The target is a bacterial LysR family transcriptional regulator.

Target sequence: MDNGDGHWENGVADLTDLNAFLQVARSQGFRQAARESGISSSALSDAVKRLEDQLGVRLFNRTTRSVLMTDAGRLLLERTAPAFAEVASALNEVKSSRGRTSG

Starting minibinder: SDAERIERRIERVGRRLARNLEGGDPRMARVVIRIVGRYLRRQARELSSDDELADRIERFFERLAEAAA

Modelled complex:
Amino acid sequence: MDNGDGHWENGVADLTDLNAFLQVARSQGFRQAARESGISSSALSDAVKRLEDQLGVRLFNRTTRSVLMTDAGRLLLERTAPAFAEVASALNEVKSSRGRTSG
Amino acid sequence: SDAERIERRIERVGRRLARNLEGGDPRMARVVIRIVGRYLRRQARELSSDDELADRIERFFERLAEAAA
Repeated sequence: MDNGDGHWENGVADLTDLNAFLQVARSQGFRQAARESGISSSALSDAVKRLEDQLGVRLFNRTTRSVLMTDAGRLLLERTAPAFAEVASALNEVKSSRGRTSG
Repeated sequence: SDAERIERRIERVGRRLARNLEGGDPRMARVVIRIVGRYLRRQARELSSDDELADRIERFFERLAEAAA
């Protein structure tokens, strides 16, 4: 697949979906995460569902009144949150390298 | 070189991610490592226009994902 734009994006969870999970986990709810992020509750829910489908586990118990993380959700939050800062730092370094190509 | 510095930084991110996911669900580890790896491959390719760097990044994260299994 030399085009590169369709394969991993066709129903496969991506970083946007992982970020949606982190937003919901941090805000302890889909409505609060939507208010804080500007992303609709339905878009956050769909993103988390795609991630859950790829993982084969539920990350939240979806009750009518509250959103409780499963053990898998808690583990995912603990293990991935530090890496997001590292990803951002790495991207900043790549951008800085590109800005120095004139030298 | 700058490309080597970028590559080492990205590899460090990958190793730390894989280490953080050790001892948990192997499927979770594989999925997350691949998600991050594909994203970083794309970003590196877009910002550097270096297809070989992007390919090395992808292969690195695939090895991490396989080791998590």

Every structure and outcome here is a computed prediction, not a laboratory measurement.

## Candidate 1

Keep R9K + R38Y, cut it, or call it indifferent? Cut; predicted binding is far worse than for the baseline, the best design so far, which for now is the starting one. There, binder Arg9 packs against target Ala90 and Glu93 and forms a salt bridge with the latter, while binder Arg38 grazes target Trp8. Lysine keeps the charge, but the candidate has no reliable pose to show which substitution hurts.

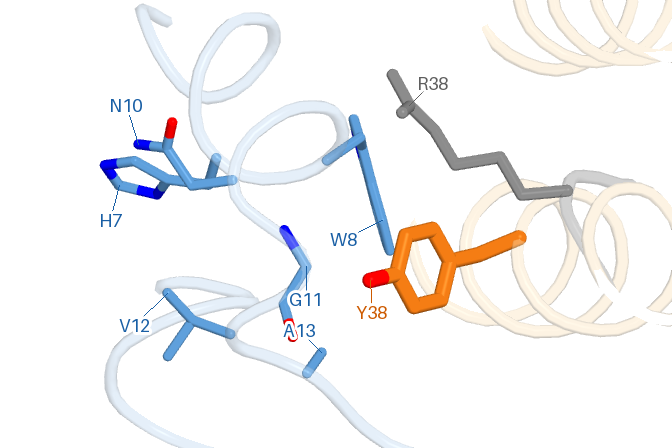
R38Y near target Trp8, Val12 and Ala13, with the old side chain gray, the new one orange and target residues blue. In every panel, a dashed line is a polar contact in that particular model; the text follows the consensus of the predictions, so the two can differ.

## Candidate 2

How does L17M + N20Q + L40Y + Q43W affect the bound state? The prediction is severe destabilisation. In the baseline, binder Leu17, Asn20 and Gln43 meet target Ala83, Arg79 and Leu91 respectively, and binder Leu40 skims target Val87 and Leu91. The longer or bulkier replacements may crowd this helical face, though the model cannot place the binder with confidence.

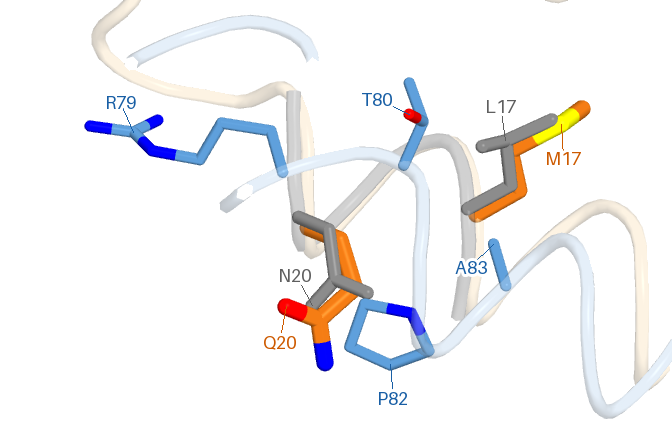
N20Q and L17M beside target Arg79, Pro82 and Ala83.

## Candidate 3

Is E22R + L47A predicted to bind more weakly than the baseline, or more strongly? More weakly, the model suggests. Binder position 22 loses its backbone hydrogen bond to target Arg79, perhaps through charge repulsion, and position 47 loses its light touch around target Val94. The pose shifts: binder Asn20 now hydrogen-bonds to target Glu86, but the salt bridge from binder Arg9 to target Glu93 breaks.

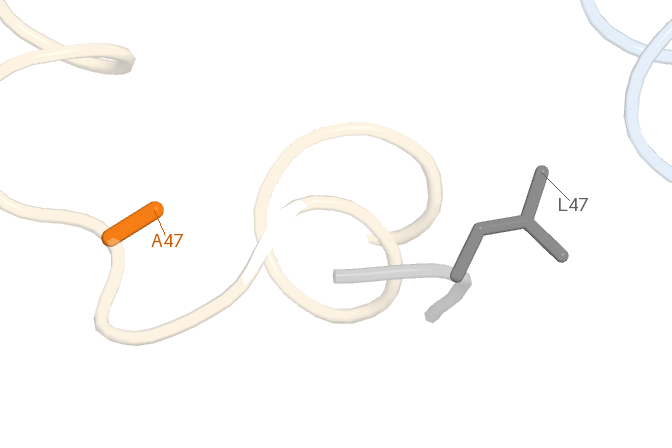
L47A, with the old binder laid onto the new pose and no target residue close enough to draw.

## Candidate 4

Would you expect L17D + D25E + R27G + R42Y to destabilise the complex? Yes, badly, by prediction. No credible pose emerges, so explanations are tentative. Aspartate puts a charge where binder Leu17 lay against nonpolar target Ala83. Glycine removes the binder Arg27 side chain, which hydrogen-bonded to the backbone of target Gln54 and rested on Leu55. Binder positions 25 and 42 had little target contact.

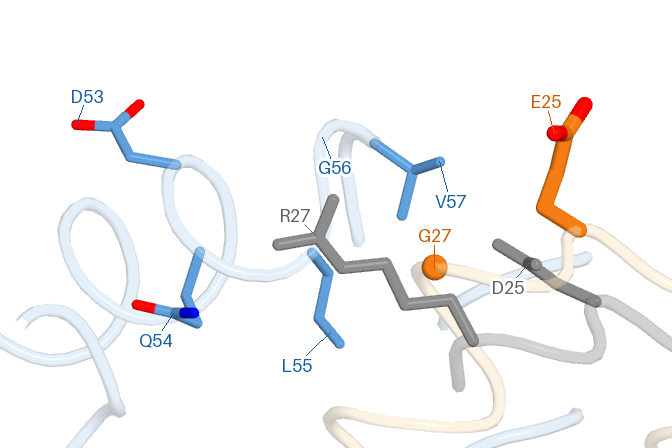
R27G and D25E near target Gln54 and Leu55.

## Candidate 5

What is your call on I6M + I35W + Y39W + L40N? Cut; modelled binding drops sharply. Binder Ile35 sat against target Ala13, Asp14 and Leu15, and binder Tyr39 against target Leu15, Val87 and Leu91. Tryptophans may be too large here, but the pose is unresolved, and binder Ile6, on target Val94, and Leu40 change as well.

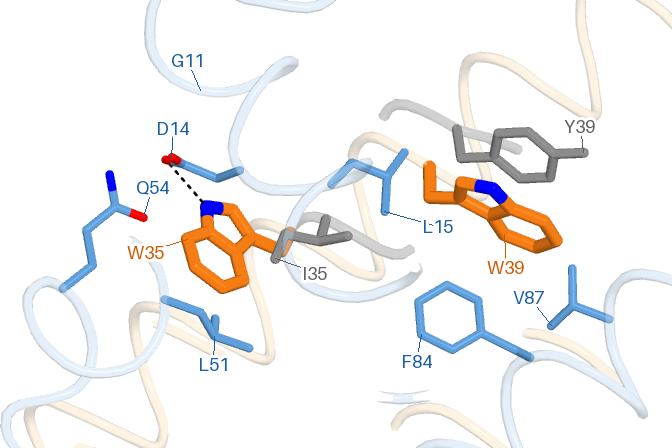
I35W and Y39W among target Asp14, Leu15, Phe84 and Val87.

## Candidate 6

What does V13Y + I35M do to the bound state? It is predicted to destabilise it. Binder Val13 fitted against target Glu86 and Val87, and binder Ile35 against target residues 13 to 15. Compact, branched side chains may suit these spots better than a ring or a flexible chain, although there is no dependable pose to check.

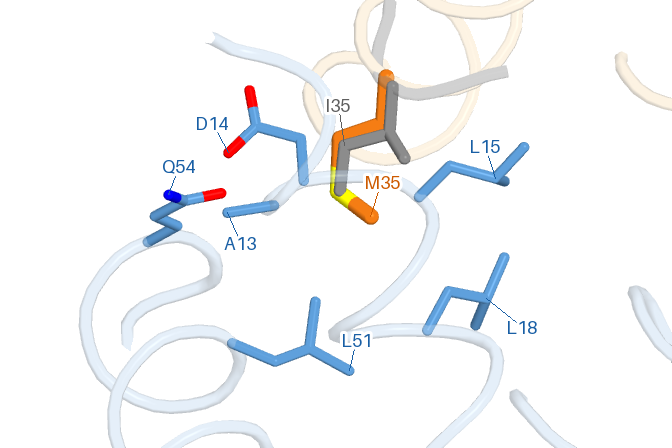
I35M beside target Ala13, Asp14 and Leu15.

## Candidate 7

Is R9V + E46R expected to be a weaker binder or a stronger one? Probably neither; the predictions are roughly equal. Binder Val9 keeps the packing on target Ala90 but gives up the salt bridge to Glu93, which therefore seems dispensable here. Binder position 46 makes no lasting contact either way, while binder Leu47 settles against target Arg98.

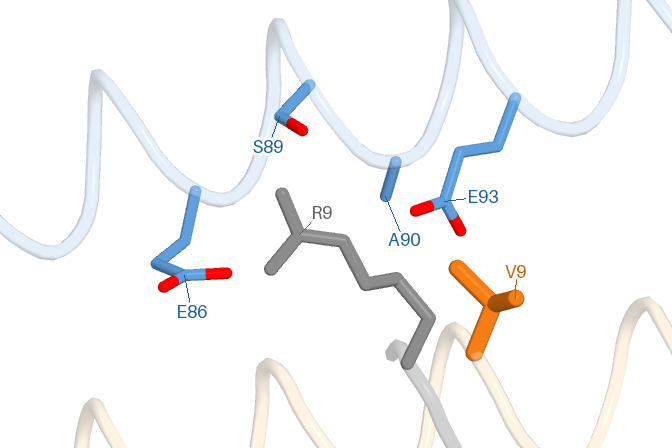
R9V near target Ala90 and Glu93.

## Candidate 8

Should R5A + N20R destabilise the complex? No, predicted stability stays about the same. Binder Arg20 packs on target Pro82 in place of the asparagine's hydrogen bonds to target Arg79, and position 5 remains unengaged. Binder Leu21 and Tyr39 slip off target Arg79 and Val87 respectively, so gains and losses may cancel.

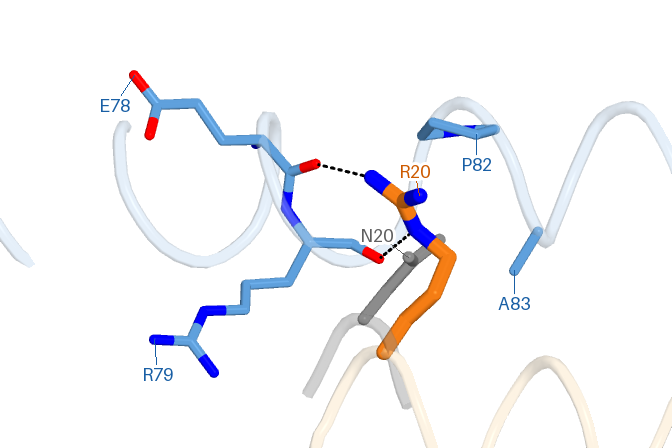
N20R beside target Arg79 and Pro82.

## Candidate 9

Is R9N + M28W one to keep, cut or shrug at? Cut; computed binding worsens, and the pose becomes uncertain. Binder Met28 lay against target Leu55 and Leu76, where a rigid tryptophan may fit poorly. Since losing binder Arg9 was tolerated in candidate 7, suspicion leans toward position 28, without proof.

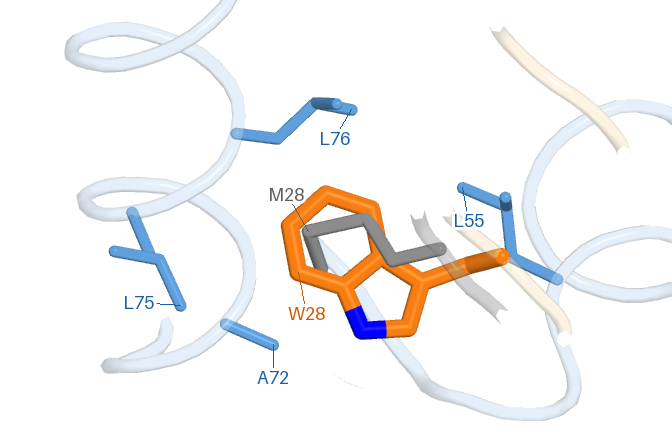
M28W among target Leu55, Ala72 and Leu76.

## Candidate 10

How would you characterise the effect of L21F + G24L on the bound state? It is stabilised in the model, and this candidate becomes the baseline. Binder Phe21 keeps the leucine's contact with target Arg79 and extends to Thr80. In the binder's loop, Leu24 reaches target Leu75, where glycine had no side chain to offer. Both plausibly bury more nonpolar surface, and either could supply the gain.

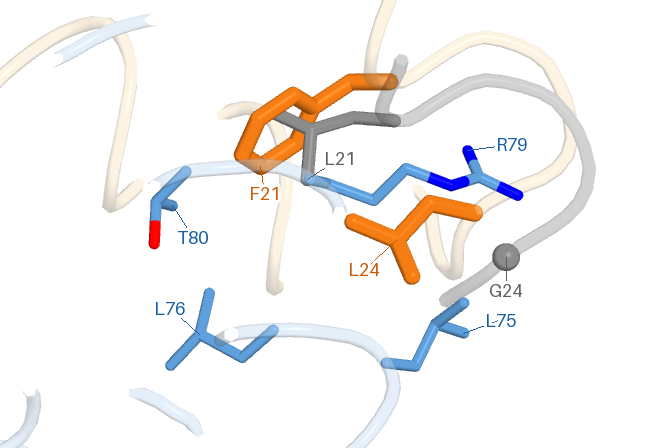
L21F and G24L against target Leu75, Arg79 and Thr80.

## Candidate 11

Would R9D + F21Y + Y39F + Q43R weaken predicted binding or strengthen it? Weaken it, the prediction says. Binder Asp9 replaces a salt bridge with a like charge near target Glu93. Binder Phe39 loses the tyrosine's contact with target Val87, and binder Arg43 leaves target Leu91, only brushing Lys95. Binder Tyr21 trades packing on target Thr80 for a hydrogen bond, apparently too little compensation.

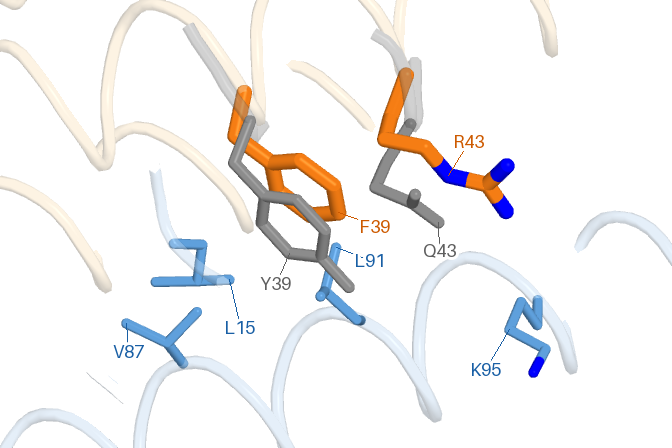
Y39F and Q43R near target Leu15, Val87, Leu91 and Lys95.

## Candidate 12

Do you expect I6V + N20R to destabilise the complex? No, its predicted stability is about the same. Binder Val6 rests on target Val94 as isoleucine did. Binder Arg20 gives up a backbone hydrogen bond to target Arg79, instead packing on Arg79 and Pro82 and forming a salt bridge with Glu86. An added salt bridge need not mean a net gain.

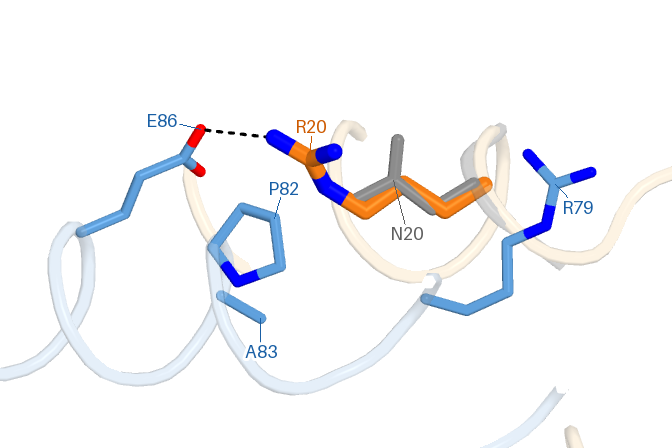
N20R among target Arg79, Pro82 and Glu86.

## Candidate 13

Keep or cut L17A + N20R + V32T + R42S? Keep; predicted binding improves greatly, making this the baseline. Binder Ala17 and Thr32 only graze target Ala83 and Thr80, where their predecessors packed, and position 42 has no steady contact. Yet binder Arg20 now combines the backbone hydrogen bond to target Arg79, packing on Pro82 and Ala83, and the Glu86 salt bridge. Binder Val13, Phe21 and Leu40 gain target Ala90, Ala83 and Val87 respectively.

Earlier N20R candidates were neutral, so its companions probably matter. The smaller residue 17 may let the helices sit closer, though no variant isolates it.

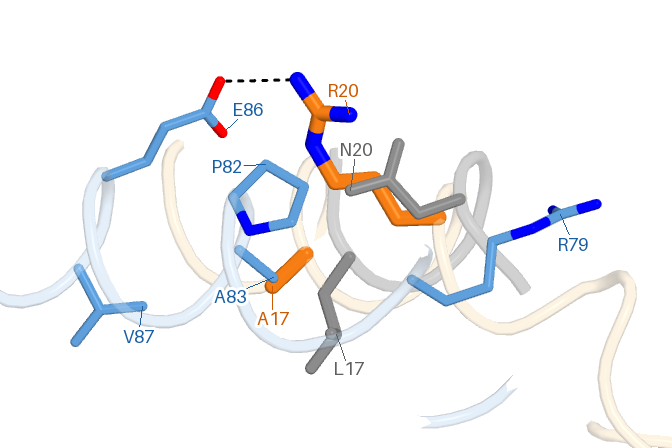
N20R and L17A near target Arg79, Pro82, Ala83 and Glu86.

## Candidate 14

What is the impact of S1P + A17L on the bound state? It is strongly destabilised in the model. Binder position 1 has no steady contact before or after, and Leu17, despite its size, only skims target Arg79 and Ala83. Binder Asp2, Arg9 and Val13 lose target Arg98, Val94 and Ala90 respectively, suggesting that leucine props the helix away.

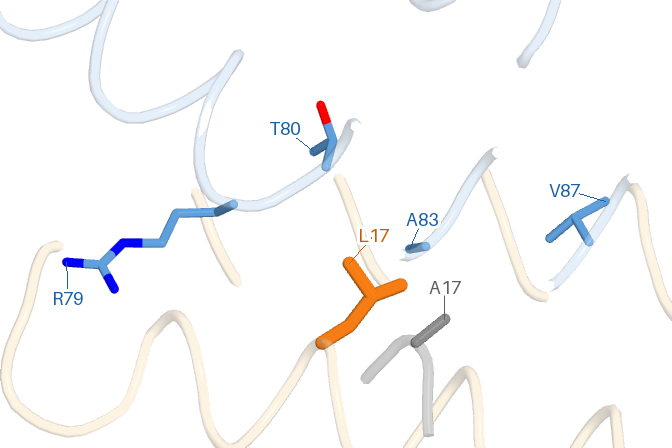
A17L facing target Arg79, Ala83 and Val87.

## Candidate 15

Would R27Y + I35F be expected to bind more weakly or more strongly? Much more weakly, according to the prediction. Binder Tyr27 loses arginine's hydrogen bonds to the backbone of target Asp53 and Gln54 and scarcely reaches Leu55. Binder Phe35 leaves target residues 13 to 15 for Leu18, Leu51 and Gln54. Binder Val31 and Arg38 also lose their holds on target Gln54 and Ala13, suggesting the rings disturb the local fit.

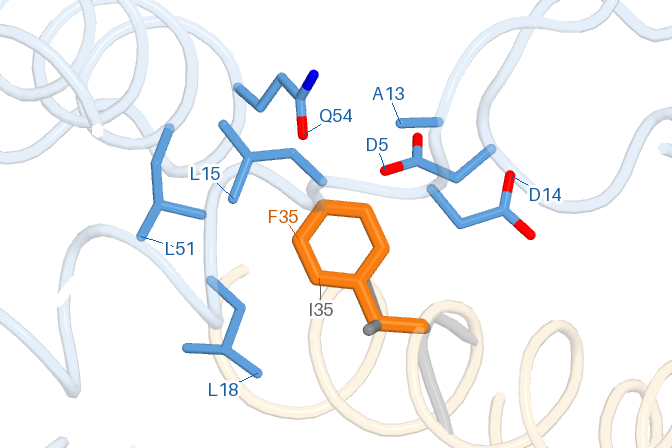
I35F among target Leu15, Leu18, Leu51 and Gln54.

## Candidate 16

Is R16K + A17L + L24Y + R27Y likely to destabilise the complex? Yes, severely, and no trustworthy pose is predicted. The substitutions alter binder Arg16, which pairs with target Glu86, and binder Leu24, which packs on target Leu75, Leu76 and Arg79. A17L and R27Y have each accompanied a large predicted loss already, so this says little about the other two.

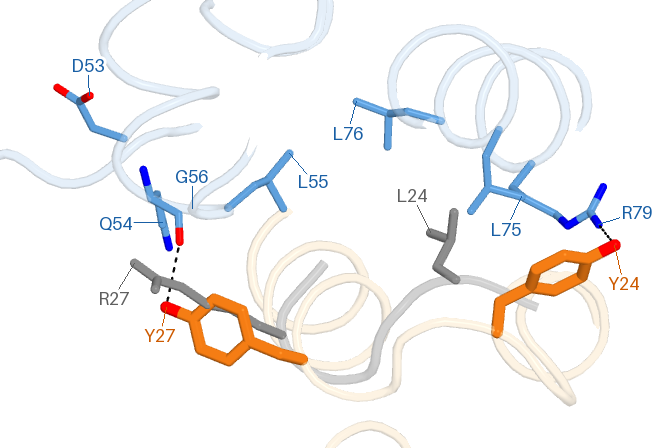
R27Y and L24Y near target Gln54, Leu55, Leu75 and Leu76.

## Candidate 17

What is your verdict on S1P + V36F? Keep; predicted binding improves, and the baseline takes both substitutions. Binder Phe36 packs on target Ala83, Phe84 and Val87, a nonpolar patch that valine did not steadily reach. Binder Pro1 now rests on target Arg98. That apparently outweighs binder Asp2 losing its salt bridge to target Arg98, and binder Tyr39 leaving target Val87 and Leu91. The ring is the likelier contributor, though neither substitution is tested alone.

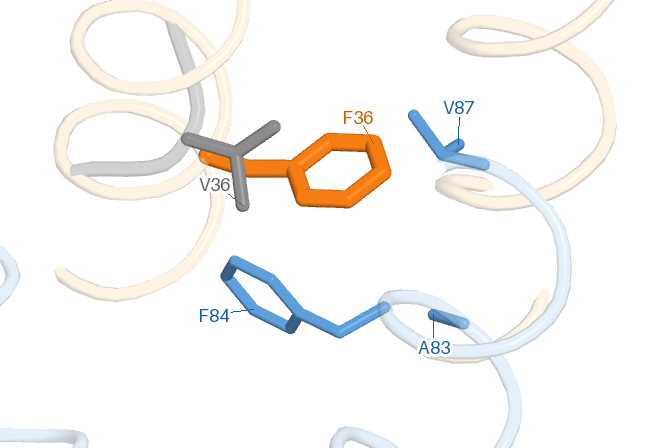
V36F against target Ala83, Phe84 and Val87.

## The resulting design

The best design overall carries S1P + L17A + N20R + L21F + G24L + V32T + V36F + R42S. It has a confidently modelled interface and is predicted to bind far better than the starting design.

Final sequence: PDAERIERRIERVGRRAARRFEGLDPRMARVTIRIFGRYLRSQARELSSDDELADRIERFFERLAEAAA

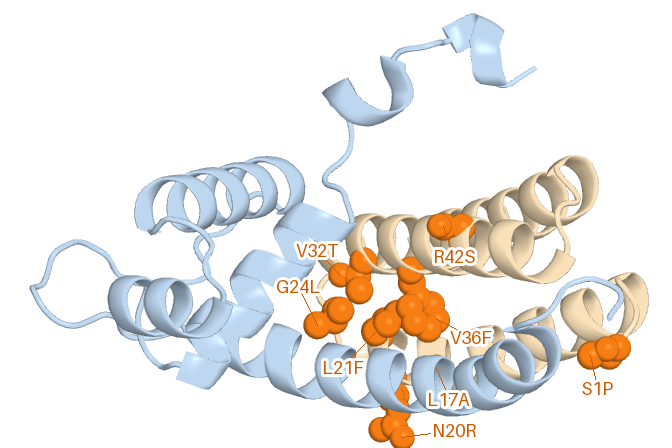
The final complex, with the target pale blue, the binder pale orange and side chains that differ from the start as orange spheres.

## What the target wants

The predictions favor well-fitted nonpolar side chains along the target helix running from Ala72 to Lys95. These include binder Leu24 on target Leu75 and Leu76, binder Phe21 on target Arg79, Thr80 and Ala83, and binder Phe36 on target Ala83, Phe84 and Val87. Small residues at binder positions 13 and 17 appear to let the helices approach. Binder Met28 covers target Leu55 and Leu76, while binder Ile35 and Tyr39 meet target Leu15.

For polar contacts, the models favor arginine at binder positions 16 and 20, pairing with target Glu86, and at 27, bonding to the backbone of target Asp53 and Gln54. The salt bridge from binder Arg9 to target Glu93 seems optional.

The predictions argue against an acid at binder position 9, leucine at 17 in the later designs, and aromatic rings at 13, 27, 28 or 35. Because substitutions always come in groups, each of these preferences is an inference.